The target is the RsbT antagonist protein RsbS from Pirellulaceae.

Target sequence: MIHDSSEVPRVPMQLTSGCLVASIQIDLNDEVLFRFKRDLLEEIRQTQTRAVLLDVSGVDIMDRIEFEAICEIMRMSRLMGARAMLVGVKAEIACSLMDFDLDFSQMETALTLDQAFEKLQSNGASNGGRHESMQ

Starting binder sequence: SDDDAIAAFFFAADTFSEQVDANPDAVTLIAPLLEKLVRRFARRLGGGPLSERVEARVERLKRKLERKRRQQ

A model of the two together, with the target as the first chain:
């Protein structure tokens, strides 16, 4: 009986420098998404995660339903107080966003994880007005 | 909404630019995608003229693609 729950693939998540990195490399069917959302929210709650990085660099094709799920996950993360960033979207996928009627006004993105970490440090660590203090 | 379409446009344009910077051979893929992006964006806005900001971004990206293509 216990083995049935272990057969559903999980989205790998790693905590790095206060950021939760989720590596999306598998199909996001309903069971995977349900488990991912639950695991993500629990991890944010337990670790006081400041940012969630959704790494899709391993994804070649993404349909509208998968984009909607990603947007929902990013919105949920922000409601929990974590910044959310979509990382590694390929050019073909980025172009297809014009065909989807999705809310992109608050979407943060980066080409690579390294770029994402750079964006988080410039915005999160130095925003306190220290940037323009004594010259 | 129009704000969503504008945000998606700039996201795609920045993605195209960064991918060509990382790999100049991507120009052959990205150039037709840029034409498709502009056409779809204009259609989503009702076919009216593009703002100066959007036009400047498109022109800047076209110049980058042409420069990378000549360097091949």
């Amino acid at each position: 009986m216990i083995h049935d729950s272990s057969e559903v693939p999980r989205v790998p998540m790693q905590l790095t420098s206060g950021c939760l990195v989720a590596s999306i490399q598998i199909d996001l069917n309903d069971e995977v998404l349900f488990r991912f959302k639950r695991d993500l929210l629990e991890e944010i709650r337990q670790t006081q995660t400041r940012a969630v990085l959704l790494d899709v660099s391993g994804v070649d094709i993404m349909d509208r339903i998968e984009f909607e799920a990603i947007c929902e996950i990013m919105r949920m993360s922000r409601l929990m107080g974590a910044r959310a960033m979509l990382v590694g979207v390929k050019a073909e996928i980025a172009c297809s966003l014009m065909d989807f009627d999705l809310d992109f006004s608050q979407m943060e993105t980066a080409l690579t994880l390294d770029q994402a970490f750079e964006k988080l440090q410039s915005n999160g660590a130095s925003n306190g007005g220290r940037h323009e203090s004594m010259q | 909404s129009d704000d969503d379409a504008i945000a998606a446009f700039f996201f795609a344009a920045d993605t195209f630019s960064e991918q060509v910077d990382a790999n100049p051979d991507a120009v052959t893929l990205i150039a037709p995608l840029l034409e498709k992006l502009v056409r779809r964006f204009a259609r989503r806005l009702g076919g009216g003229p593009l703002s100066e900001r959007v036009e400047a971004r498109v022109e800047r990206l076209k110049r980058k693609l042409e420069r990378k293509r000549r360097q091949q």

All structures and outcomes described here are computed predictions, and none is a laboratory measurement.

## Round 1

D4Y+A8M alters the binder's first helix, where Asp4 lies near the like-charged target Asp103 and Ala8 rests against target Phe104. Predicted affinity declines from the running best, which remains the starting design. Tyr4 hydrogen-bonds to target Asp103 and Ser105, and Met8 reaches target Leu97, Met98 and Phe104. These added contacts do not explain the decline, and neither swap can be singled out.

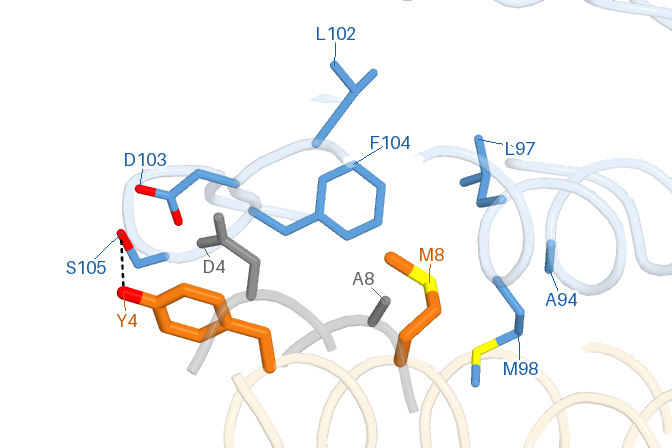
D4Y+A8M near target Leu97, Met98, Asp103, Phe104 and Ser105, with old side chains gray, new ones orange and target residues blue. Each close-up shows one of several predicted models, with close polar atoms joined by dashes; a bond that most other predictions lack is treated as absent in the text.

## Round 2

F9L+L37I changes one residue in each of the first two helices. Binder Phe9 only grazes target Met98, while Leu37 packs against it. With this pair, the modelled complex seems much more loosely bound, and the swaps are dropped. No reliable binding arrangement emerges. Losing an aromatic ring and moving a branch point could each disturb the packing around Met98.

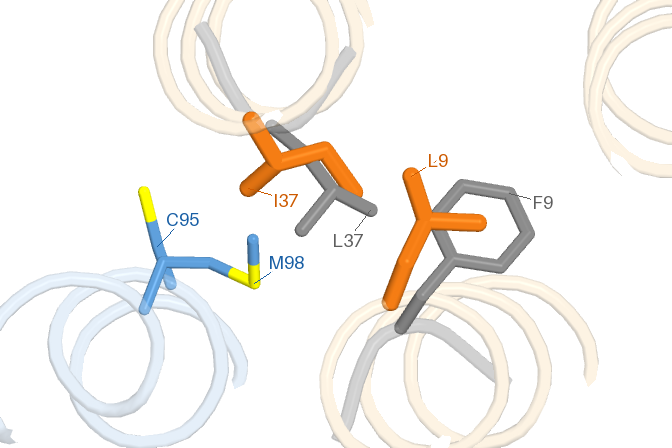
F9L+L37I beside target Cys95 and Met98.

## Round 3

F41L+R44Y falls in the second helix, where binder Phe41 contacts target Met98 and Arg44 forms a salt bridge with target Asp101. The predicted interface is worse than that of the running best, so neither swap is kept. The binder's placement becomes uncertain. Tyrosine cannot supply the positive charge that pairs with Asp101, a plausible cost, although Leu41 may also contribute.

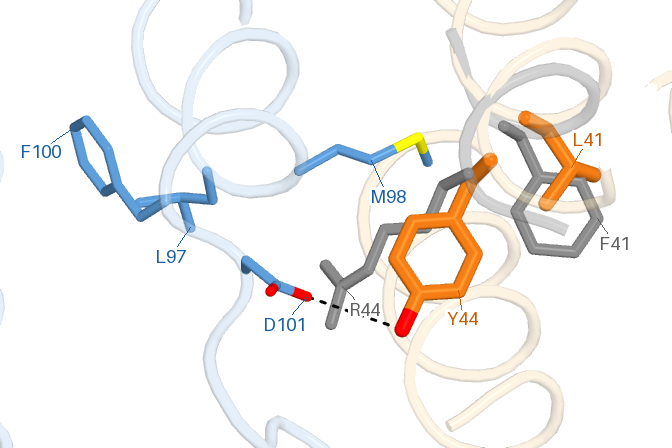
F41L+R44Y with target Leu97, Met98, Phe100 and Asp101.

## Round 4

E18D+R44A shortens two charged binder residues: Glu18, which lies against target Leu111, and Arg44, the partner of target Asp101. Computed affinity falls below the running best, and the pair is discarded. Asp18 still touches Leu111, but Ala44 makes no lasting contact. The backbone of binder Ser1 gains a hydrogen bond to Asp101, while binder Asp4 comes close to that same acid. Exchanging a salt bridge for nearby like charge probably hurts.

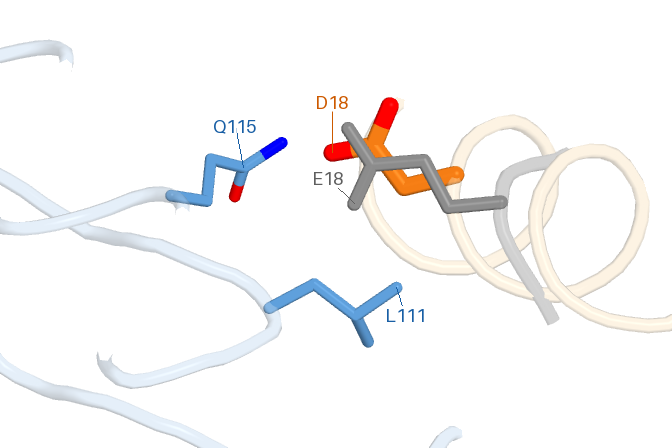
E18D near target Leu111 and Gln115.

## Round 5

D4L+F16L places two leucines in the first helix, replacing Asp4, near target Asp103, and Phe16, which contacts target Ala91. The complex is predicted to be more loosely bound, and the starting design stays. Leu4 touches Asp103, Leu16 touches target Ala91 and Cys95, and binder Lys36 gains a salt bridge to target Glu92. However, binder Phe11 loses target Val89 and Ala94, and binder Leu29 loses Glu92. The lost packing may outweigh the gains.

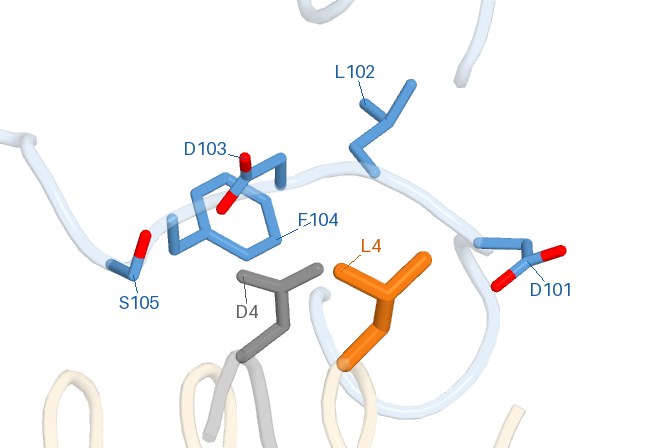
D4L with target residues Asp101 through Ser105.

## Round 6

L33V shortens a second-helix residue that sits against target Ala91, Glu92 and Cys95. The modelled interface is far worse than that of the running best, and the swap is rejected. The model cannot place this variant with confidence. Because the swap stands alone, it shows that position 33 is sensitive. Valine probably lacks leucine's reach, and its branching next to the backbone suits a helix less well.

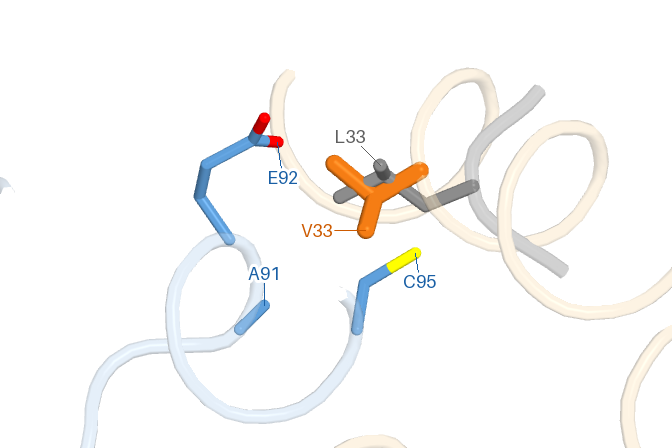
L33V facing target Ala91, Glu92 and Cys95.

## Round 7

A7F+L33Y introduces two aromatic rings. Binder Ala7 brushes target Phe104 and Ser105, and Leu33 covers target Ala91, Glu92 and Cys95. Predicted affinity drops sharply from the running best, and neither swap is retained. There is no dependable pose to inspect. Together with the valine result, this suggests that position 33 needs a close match in shape, though Phe7 could also cause crowding.

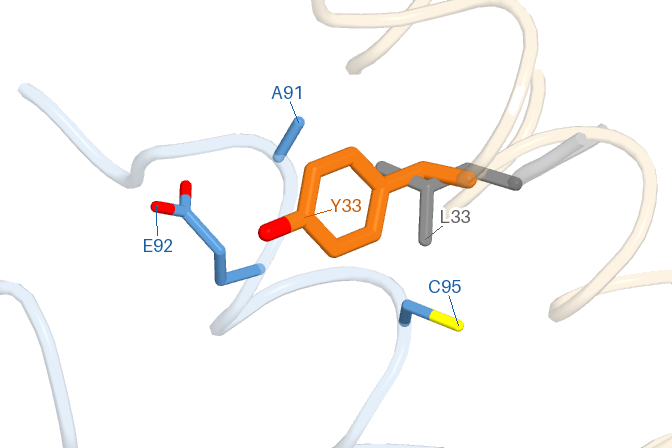
L33Y beside target Ala91, Glu92 and Cys95.

## Round 8

F41N+R44I replaces the binder's ring on target Met98 and its salt-bridge partner for target Asp101. With these swaps, the computed complex seems far more loosely bound, so the running best is unchanged. The docking is unresolved. The pair puts a small polar group by a hydrophobic methionine and a hydrocarbon by an acid, and either mismatch could matter.

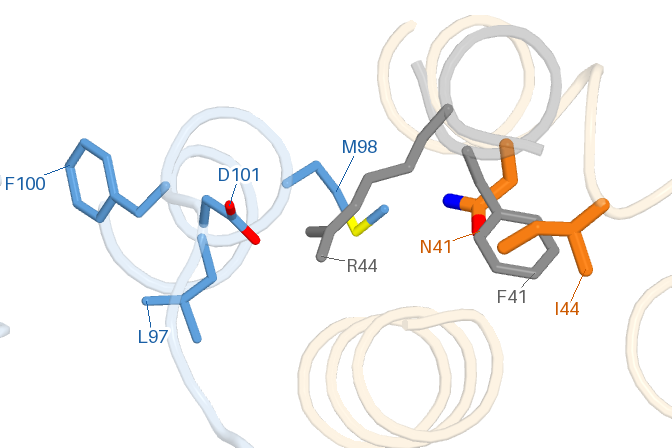
F41N+R44I laid onto the earlier design's pose, with target Leu97, Met98, Phe100 and Asp101.

## Round 9

F11Y+R44Y alters binder Phe11, which nestles among target Val89, Ala94, Leu97 and Thr109, and Arg44, which pairs with target Asp101. The predicted interface is much worse than that of the running best, and both swaps are set aside. No trustworthy pose results. Burying a hydroxyl in the largely nonpolar site around position 11 may be costly, but that effect cannot be separated from the loss of arginine.

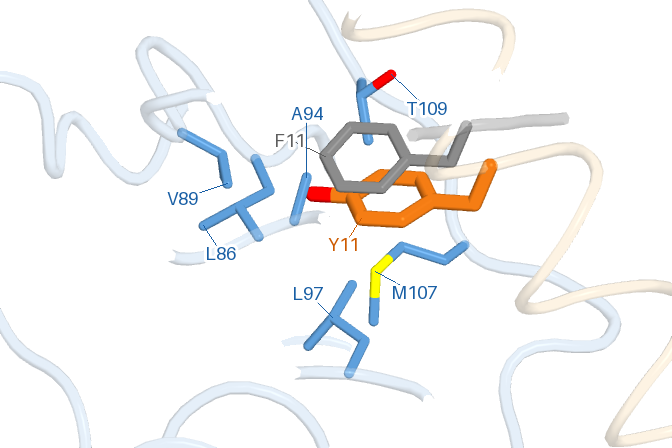
F11Y among target Leu86, Val89, Ala94, Leu97, Met107 and Thr109.

## Round 10

L37I, now on its own, reshapes the binder side chain that packs against target Met98. Modelled affinity declines from the running best, and leucine stays. Ile37 touches target Cys95 as well as Met98, so lost packing is no evident cause. Isoleucine's lower helix preference, or the new proximity of binder Asp4 to target Asp101, may contribute. The decline is milder than in round 2, implying that F9L added to that loss.

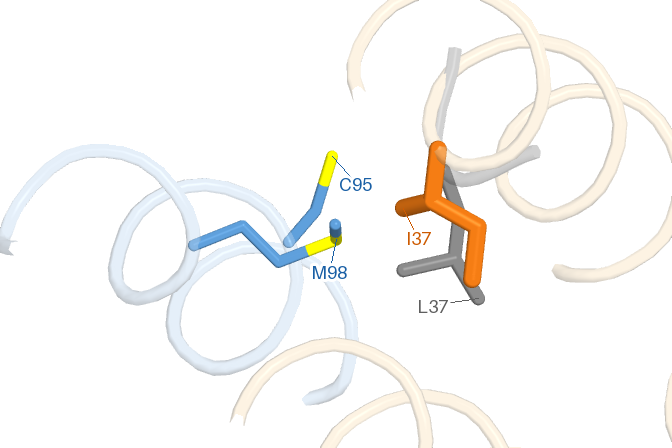
L37I with target Cys95 and Met98.

## Round 11

E18S+L33K changes binder Glu18, beside target Leu111, and Leu33, over target Ala91, Glu92 and Cys95. The complex is expected to be much more loosely bound, and the pair is not kept. Its geometry is too uncertain to assign contacts. Lysine could in principle pair with Glu92, but the result fits a need for leucine's nonpolar shape at position 33. The share of Ser18 is unknown.

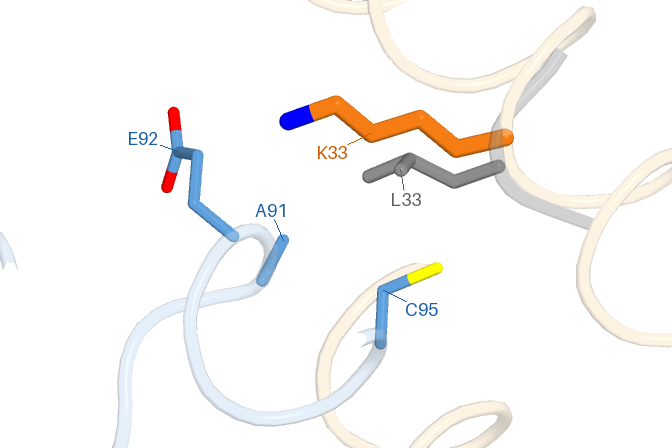
L33K near target Ala91, Glu92 and Cys95.

## Round 12

A12S+Q19M modifies the first helix, where Ala12 meets target Ala94 and Gln19 meets target Ala91. The computed interface is far worse than that of the running best, so the starting design carries on. The binder finds no well-defined position. Serine may be too polar for a close alanine-to-alanine contact, and methionine gives up glutamine's hydrogen-bonding amide, but the two effects are not separable.

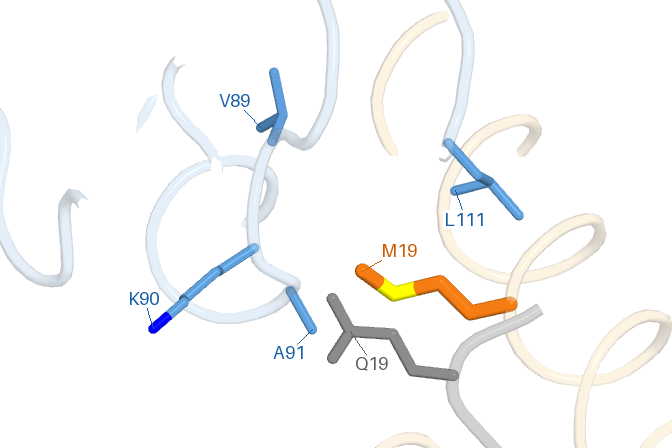
Q19M with target Val89, Lys90, Ala91 and Leu111.

## Round 13

L33Y+R44H changes two second-helix residues, the leucine on target Ala91, Glu92 and Cys95 and the arginine paired with target Asp101. Predicted affinity shows a steep decline from the running best, and the swaps are abandoned. The model gives no credible arrangement. Tyr33 may be too bulky, as suspected in round 7, while histidine is shorter than arginine and mostly uncharged at neutral pH.

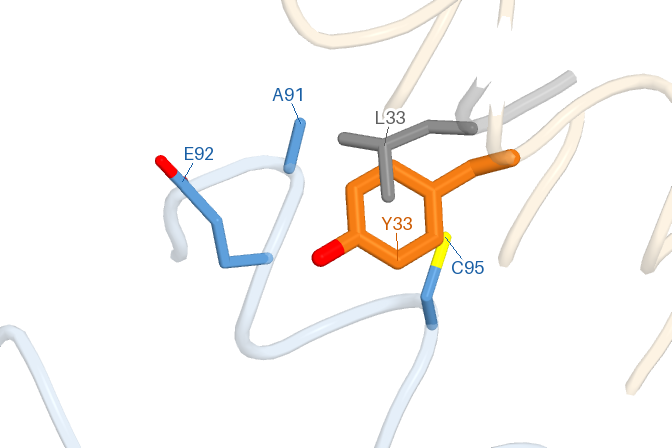
L33Y against target Ala91, Glu92 and Cys95.

## Round 14

E18Q+R44M neutralizes binder Glu18, next to target Leu111, and Arg44, opposite target Asp101, with side chains of broadly similar length. The modelled complex seems more loosely bound, and the running best stands. Its placement is again doubtful. Every pair that replaces Arg44 has fared worse, which suggests that its charge matters, although none isolates the position.

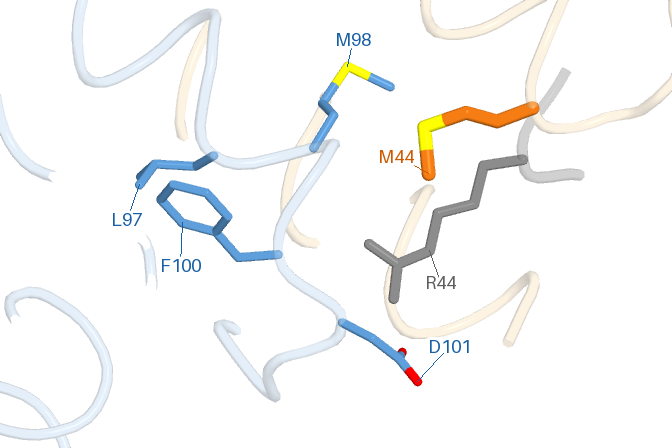
R44M near target Leu97, Met98, Phe100 and Asp101.

## Round 15

D4H replaces the first-helix acid that sits close to target Asp103. The predicted interface is better than that of the running best, and this variant takes its place. His4 hydrogen-bonds to target Asp101 and lies against target Leu102 and Asp103. Binder Ala8 also gains contact with target Met98, and binder Arg44 packs against Asp101.

Histidine probably helps by removing repulsion while offering a hydrogen bond to this acidic loop. Tyrosine and leucine also removed the charge, but each came with a second swap that may have masked a benefit.

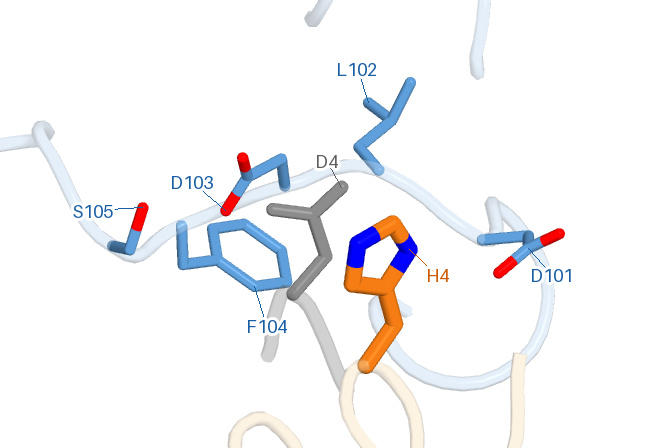
D4H beside target Asp101, Leu102, Asp103, Phe104 and Ser105.

## Round 16

D14K+T15I is made on the design carrying His4. Binder Asp14 has no persistent target contact, and Thr15 rests on target Ala94. Computed affinity improves over the running best, and both swaps are carried forward.

Ile15 contacts target Ala94 and Thr109, whereas Lys14 only skims Thr109. Binder Phe11 trades target Val89 for Phe104 and Met107, and binder Arg40 picks up contact with target Met98. Fuller nonpolar packing around Ile15 is a plausible cause, but the charge reversal at position 14 may share the credit.

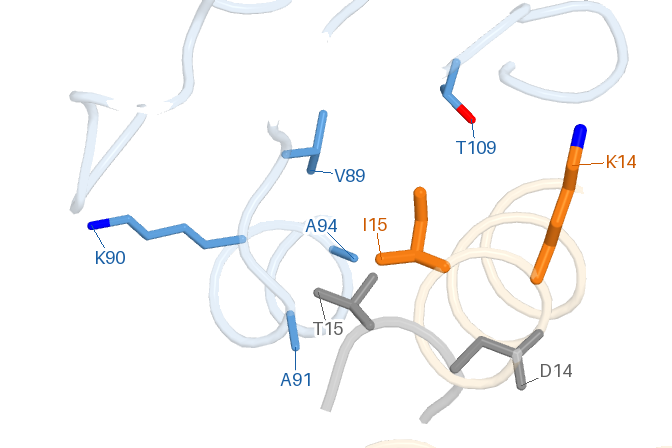
D14K+T15I with target Val89, Lys90, Ala91, Ala94 and Thr109.

## Round 17

F41H exchanges the second-helix ring that touches target Met98 for a smaller, more polar one. The complex is predicted to be about as tightly bound as before, so the running best keeps Phe41. His41 preserves the Met98 contact, suggesting that either flat ring can serve here. Leucine and asparagine appeared only alongside Arg44 swaps, so a ring is not shown to be essential.

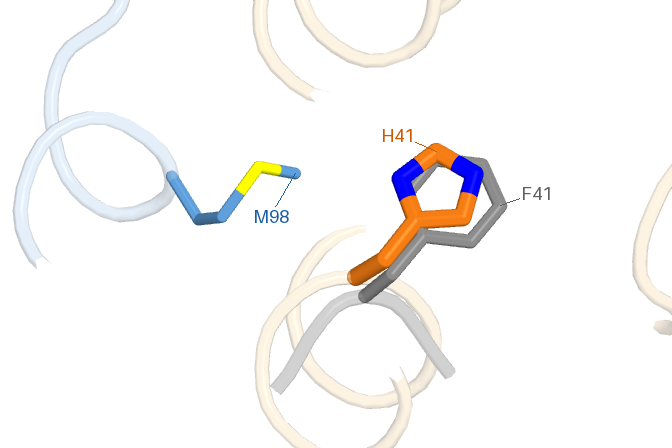
F41H next to target Met98.

## Round 18

F9S removes a first-helix ring that makes only marginal contact with target Met98. The modelled interface is far worse than that of the running best, and Phe9 is retained. No convincing pose remains. So slight a contact does not account for so large a loss. Phe9 may instead support the binder's own helix packing, which would also fit the added penalty with leucine in round 2.

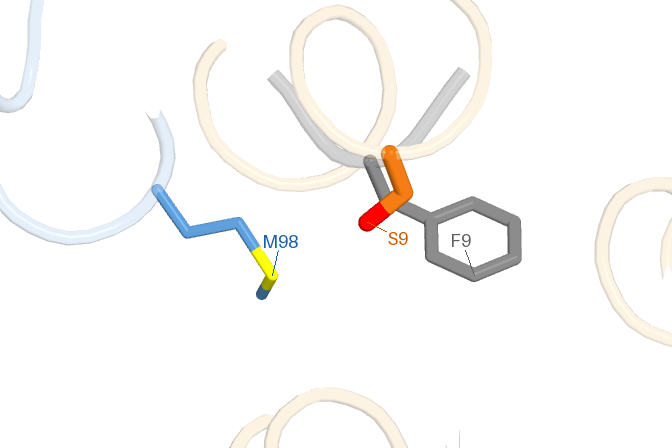
F9S near target Met98.

## Round 19

E18L+Q19H changes adjacent first-helix residues. In the running best, both touch target Leu111, and Gln19 also hydrogen-bonds to the backbone of target Val89. Predicted affinity improves, and the pair joins the running best.

Leu18 lies on target Thr109 and Ala110. His19 keeps the backbone hydrogen bond and contacts target Ala91 as well as Leu111. Binder Ile15 gains Val89 and binder Phe16 gains target Cys95, although binder Arg40 loses target Met98. Broader packing with the hydrogen bond intact probably explains the gain, though neither swap is isolated.

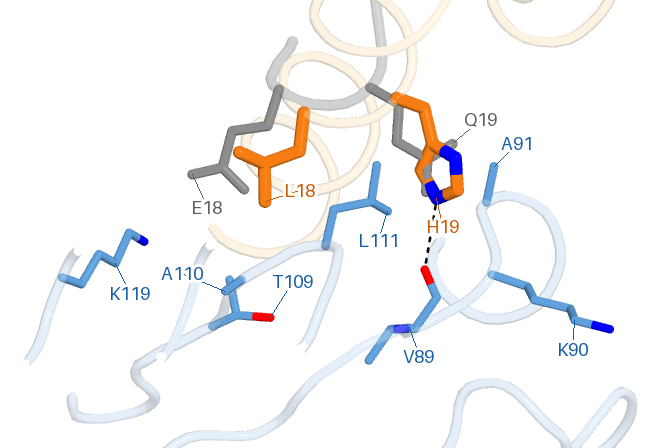
E18L+Q19H with target Val89, Lys90, Ala91, Thr109, Ala110, Leu111 and Lys119.

## Final design

The overall best design carries D4H+D14K+T15I+E18L+Q19H, all in the first helix. It is predicted to bind far better than the starting design, and its interface is modelled with confidence.

Final binder sequence: SDDHAIAAFFFAAKIFSLHVDANPDAVTLIAPLLEKLVRRFARRLGGGPLSERVEARVERLKRKLERKRRQQ

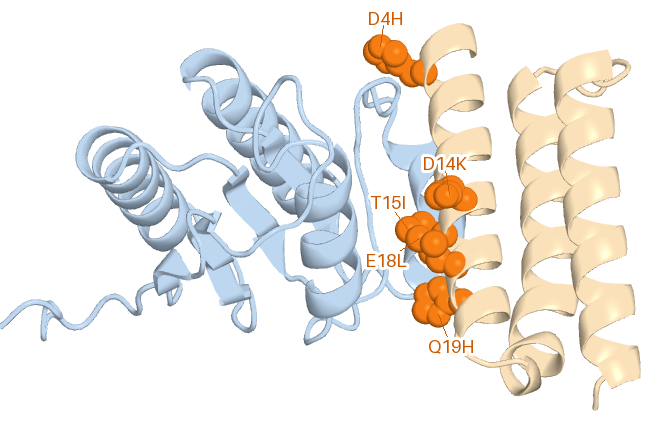
The whole final complex, with the target pale blue, the binder pale orange and side chains that differ from the start as orange spheres.

## What the predictions favor

The predictions favor a closely fitted nonpolar surface along the target stretch from Ala91 to Met98 and its neighboring loops. In the binder's first helix, Phe11 meets target Leu97, Phe104, Met107 and Thr109, Ile15 covers target Val89, Ala94 and Thr109, and Leu18 extends to target Ala110. Small alanines at binder positions 7, 8 and 12 and the ring of Phe16 complete this face, although their replacements were examined only in pairs.

In the second helix, leucine is preferred at position 33, over target Ala91, Glu92 and Cys95, and at position 37, over target Cys95 and Met98. Position 41 accepts phenylalanine or histidine. Binder Phe9 is worth keeping despite its minimal target contact.

At the edges, the predictions favor polar partners. Binder His4 and Arg44 engage target Asp101, binder Arg40 pairs with target Asp99, and binder His19 hydrogen-bonds to the backbone of target Val89. Binder Lys14 lies near the like-charged target Lys119 and has no demonstrated benefit of its own.

The changes to avoid are an acid at binder position 4, shrinking Phe9, and valine at 33 or isoleucine at 37. On the weaker evidence of paired swaps, the predictions also disfavor bulky or charged residues at 33, added hydroxyls at 11 or 12, and loss of the arginine at 44.